Side-chain replacements in a minibinder against a molybdopterin-dependent oxidoreductase

The binder covered a patch of strands and adjoining loops on a molybdopterin-dependent oxidoreductase from Caulobacterales. The strands supplied mostly aliphatic and aromatic side chains, and the loops mostly charged and polar ones.

Target sequence: MRPLLALAATLLLATAAQAQDLKVIVAGRDSVTLSPKDLAALPRAKATIQVKGASVVYEGARLDAVLAQAGVVHGERLMGRYLNQVVVARAQDGFFSVLSLAETDPVYRANPVVVADTVNGHKLDDREGPYRLVVDGDLRPSRAPRQLVSIEVKPAF

Starting binder, 89 residues: MTPLQKALKIYFDRVMAAETDKEKEAVIQEAVDFMKEVAKAHGKTMNQNDALQLKHEMEDLIFNVKGVSREQLFLGFADIGEDMLEALH

Helix 3 of the binder formed most of the starting interface, running from target F95 and F96 to target V56 and Y58, while helix 4 lay against target K52. Each variant was made from the best design up to that point, called the parent, and compared with it. All structures and changes in binding were computational predictions rather than experimental observations.

1. The replacements G76D and D83E, both in helix 4, appeared to improve predicted binding. G76 had only grazed target K52, whereas D76 packed against it, and E83 preserved the salt bridge that D83 had made with the same lysine. Binder E25 also gained packing against target R127. An additional carboxylate near a lysine was a plausible source of the gain, but neither replacement was tested alone. This variant became the parent.

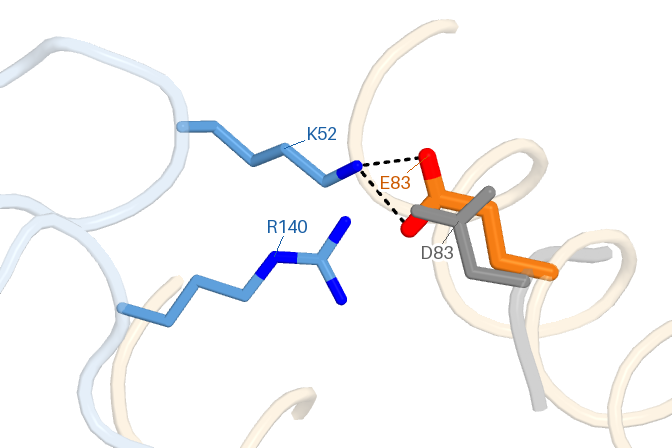
The D83E site with target K52 and R140, showing the old side chain in gray, the new one in orange and target residues in blue. Each close-up shows one of several predicted models, with close polar atoms joined by dashes; the text follows the consensus of the predictions, so the two can differ.

2. The complex bearing Q53E and D79E was predicted to be about as tight as that of the parent. In helix 3, E53 packed against target F95 and S142, which Q53 had scarcely reached in the parent. In helix 4, E79 retained the salt bridge to target K52 but lost the packing that D79 had provided. The effects may have been small or may have cancelled. The parent was retained.

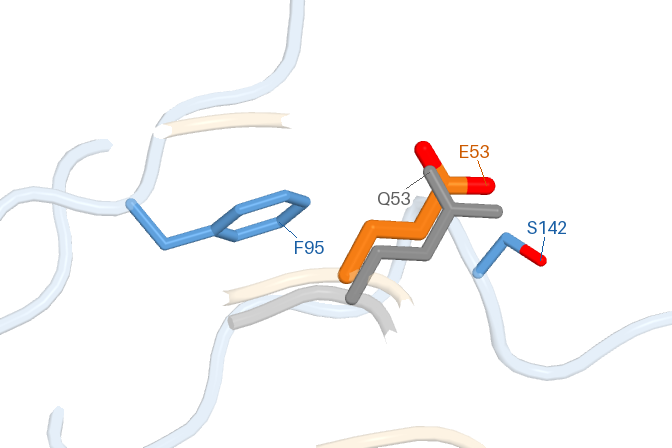
The Q53E site with target F95 and S142.

3. Relative to the parent, the variant carrying E19F and D76P was expected to bind about equally well. Loop position 19 made no persistent target contact with either side chain, and P76 packed against target K52 as D76 had. Elsewhere, binder D79 lost its hold on K52 and E25 its packing on target R127, while helix 3 gained packing against target G94, F95 and S142. These shifts may have offset one another, and neither replacement was kept.

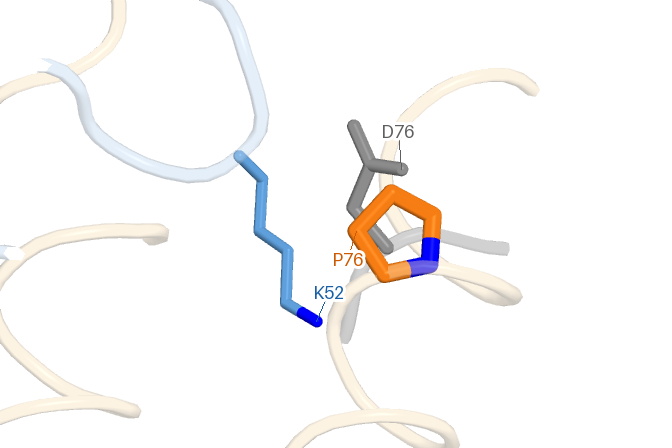
The D76P site with target K52.

4. The binder was altered by D79E alone, and its modelled grip on the target stayed much as it was. The longer side chain again kept the salt bridge to target K52 and gave up the packing, which suggested that this packing contributed little. D79 remained in the parent.

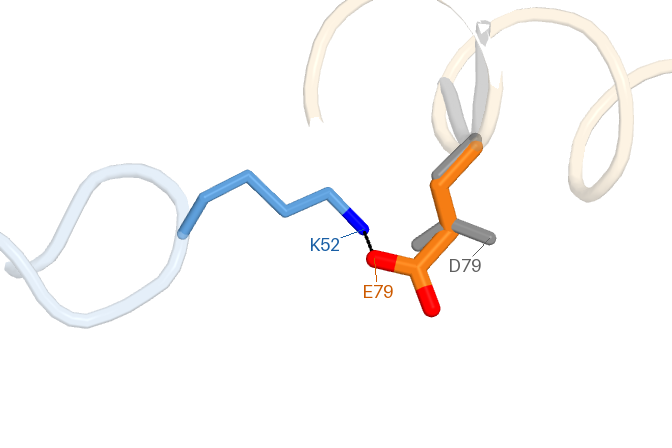
The D79E site with target K52.

5. I10E, in helix 1, appeared to have no appreciable effect on computed binding. Neither isoleucine nor glutamate made a lasting contact with the target, which probably explained why exchanging a hydrophobic side chain for a charged one mattered so little. The replacement was not carried forward.

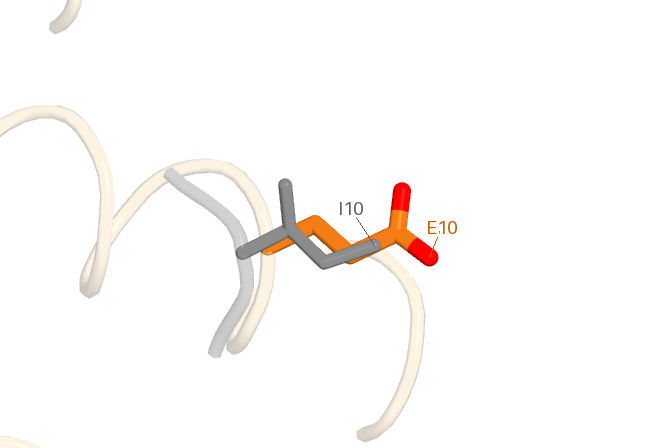
The I10E site, with no target residue near enough to be drawn.

6. With E57Y in helix 3, the complex was predicted to be tighter than with the parent. E57 had formed a hydrogen bond to target S142, whereas Y57 packed against target V51, K52 and P141. Binder Q53 also settled against target F95 and S142, although E59 lost its packing on target R127. The aromatic ring probably suited the nonpolar surface offered by valine, proline and the methylene groups of lysine better than a carboxylate had. This variant became the parent.

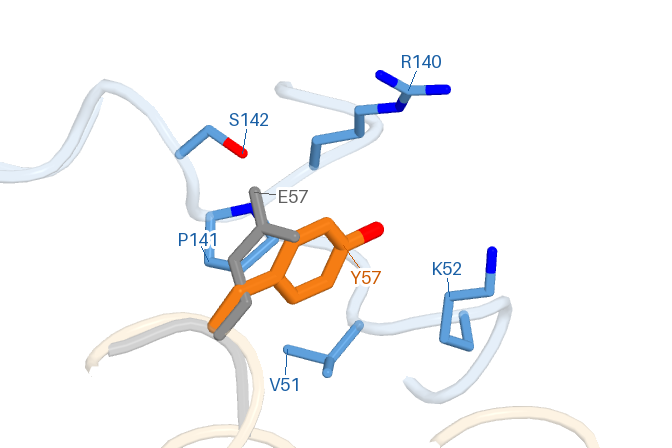
The E57Y site with target V51, K52, R140, P141 and S142.

7. Relative to this new parent, the Q53E variant was predicted to bind better. Glutamate kept the packing of glutamine against target F95 and S142 and added a hydrogen bond to S142, plausibly because a carboxylate is a strong acceptor. Binder E59 also regained its packing on target R127. In variant 2, accompanied by D79E and lacking Y57, the same replacement had yielded neither this hydrogen bond nor a gain, so its value seemed to depend on its neighbors. E53 was carried forward.

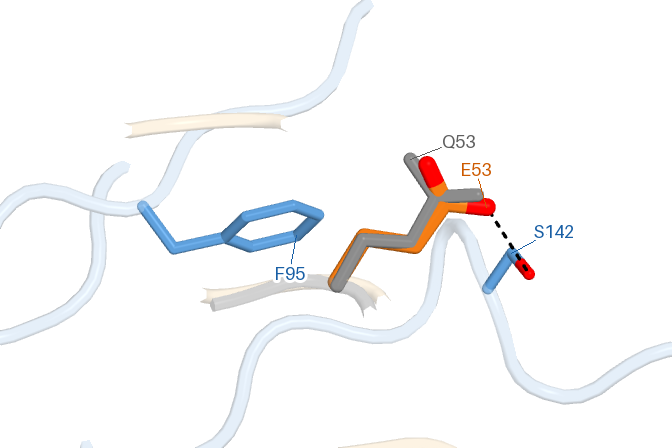
The Q53E site with target F95 and S142.

8. The binder was next altered by E53D, and its predicted grip was greatly loosened. Aspartate carries the same charge as glutamate but is one methylene group shorter. D53 lost the packing against target F95 and S142, along with the hydrogen bond, and lay near the like charge of target E76. Binder L52 also lost contact with target G94. Insufficient reach and charge repulsion probably both contributed, and E53 was retained.

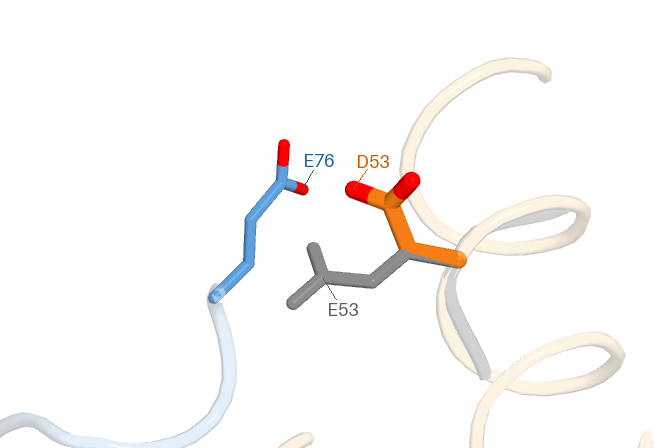
The E53D site with target E76, with the old binder superimposed on the new pose.

9. V68K, in the loop after helix 3, appeared to leave modelled binding unchanged. V68 had no stable target contact, whereas K68 donated a hydrogen bond to the backbone of target K52. Meanwhile, binder E59 and L61 lost their packing against target R127 and K52, respectively. The new bond may have been offset by these losses, or worth little in competition with water. The parent was kept.

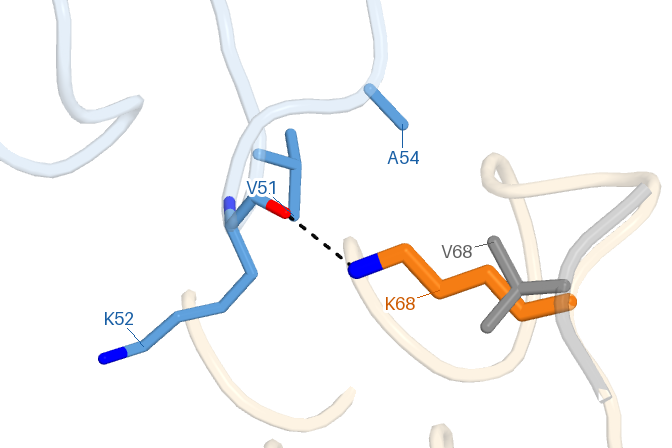
The V68K site with target V51, K52 and A54.

10. The complex formed by the binder bearing E25Y and N64V was computed to be looser than that of the parent. In helix 2, Y25 packed against target R127, which E25 had only brushed, while binder E59 lost its packing there. In helix 3, V64 still rested on target V56, but its nonpolar side chain could not reproduce the hydrogen bonds of N64 to target Y58, R127 and E128. Their loss probably outweighed the gains, which included a backbone hydrogen bond from binder H56 to target R146, although the two replacements were not separated. Both were discarded.

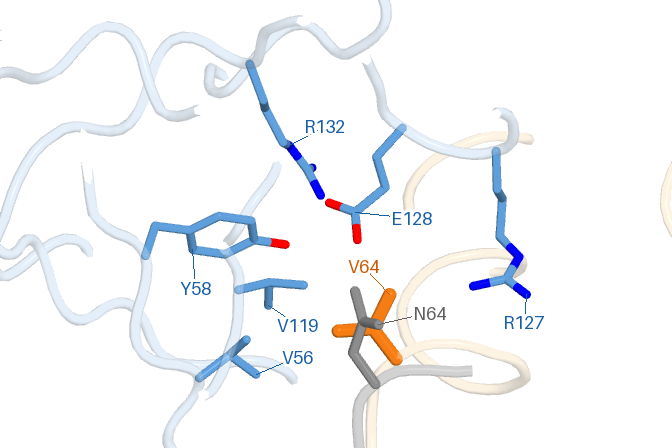
The N64V site with target V56, Y58, V119, R127, E128 and R132.

11. Compared with the parent, the D79Q variant was expected to bind about the same. The packing and salt bridge of D79 with target K52 gave way to a hydrogen bond from the neutral amide, and binder Y57 ceased to pack on that lysine. A charge at position 79 thus seemed dispensable, perhaps because binder D76 and E83 remained nearby. The parent was unchanged.

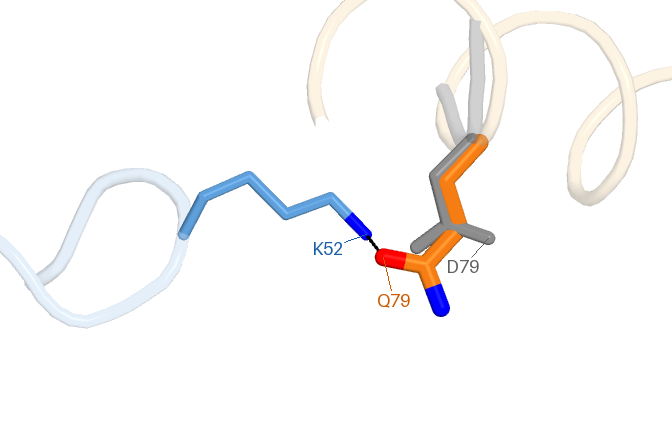
The D79Q site with target K52.

12. When the binder was altered by E53A, its computed grip on the target loosened. Alanine made only marginal contact with target F95 and lost both the packing and the hydrogen bond at target S142. The penalty was smaller than for aspartate, consistent with the idea that a short side chain forfeited useful contacts while a short, charged one also introduced repulsion. E53 again stayed.

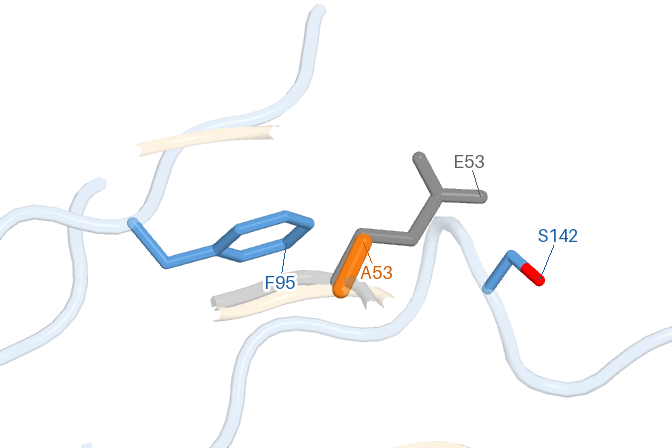
The E53A site with target F95 and S142.

13. I80W, in helix 4, appeared to impair predicted binding severely. Tryptophan packed against target K52, as isoleucine had, and also reached target R140, while binder H56 gained a backbone hydrogen bond to target R146. However, binder N49 lost its hydrogen bond to the backbone of target F96, and L52 lost its packing on target G94. The bulky ring may have disturbed the seating of helix 3, though the local contacts alone did not explain so large a loss. The variant was discarded.

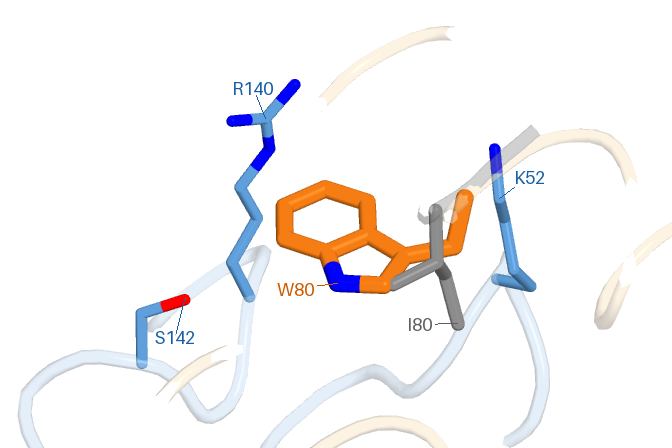
The I80W site with target K52, R140 and S142.

14. The complex bearing E83P was predicted to be looser than the parent complex. In the parent, E83 formed salt bridges with target K52 and R140. Proline made no sustained target contact, and new packing of binder Y57 against R140 apparently did not compensate. Because proline lacks a backbone amide hydrogen, it may also have weakened helix 4. E83 was retained.

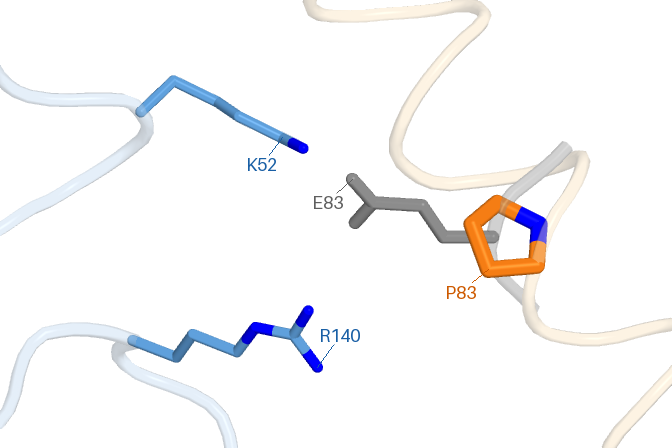
The E83P site with target K52 and R140.

15. Relative to the parent, the L52E variant was predicted to bind far worse. L52, in helix 3, had packed against target D93, G94 and F95. Glutamate still touched D93 and F95 but lost G94 and brought its negative charge close to that of D93. Binder D79 also lost packing on target K52. Repulsion, together with the cost of partly burying a carboxylate, probably accounted for the decline. L52 was kept.

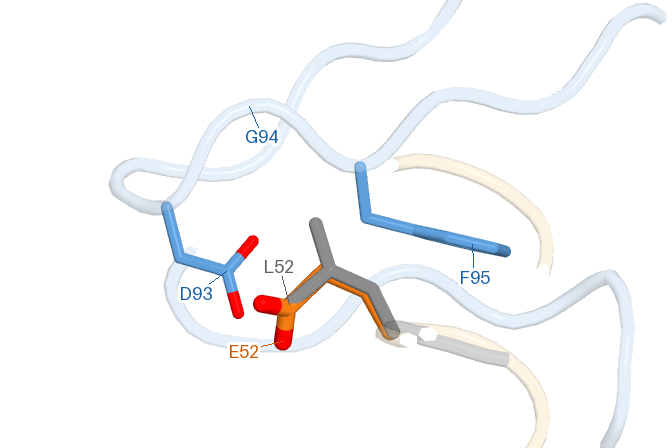
The L52E site with target D93, G94 and F95.

The best design overall was variant 7, which carried Q53E, E57Y, G76D and D83E. It was predicted to bind far better than the starting design, and its interface was modelled with confidence.

Final binder sequence: MTPLQKALKIYFDRVMAAETDKEKEAVIQEAVDFMKEVAKAHGKTMNQNDALELKHYMEDLIFNVKGVSREQLFLDFADIGEEMLEALH

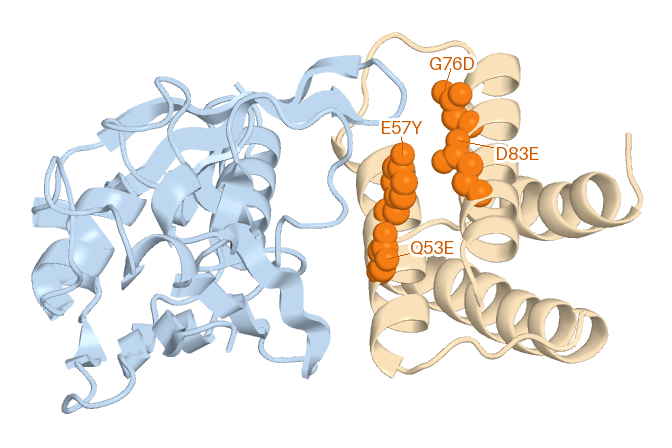
The whole final complex, with the target in pale blue, the binder in pale orange and the side chains that differ from the start as orange spheres.

Taken together, the predictions favored a binder whose helix 3 matched the mixed chemistry of the target surface. They preferred leucine at position 52 beside target D93 and F95, tyrosine at 57 against target K52 and P141, and, alongside that tyrosine, glutamate at 53 to reach target S142. A hydrogen-bonding asparagine at 64 also seemed favored, on the evidence of a paired replacement. Other binder residues carried the modelled interface but were never varied: N49 and H56 near target F95, E59 and D60 paired with target arginines, and L61, F63 and V65 supplying nonpolar packing.

On helix 4, the predictions favored acidic side chains around target K52 and R140, notably glutamate at 83, with isoleucine at 80. Position 79 accepted aspartate, glutamate or glutamine, and the need for an acid at 76 was not established. They disfavored a negative charge at binder position 52, a shortened side chain at 53, the bulk of tryptophan at 80 and proline at 83.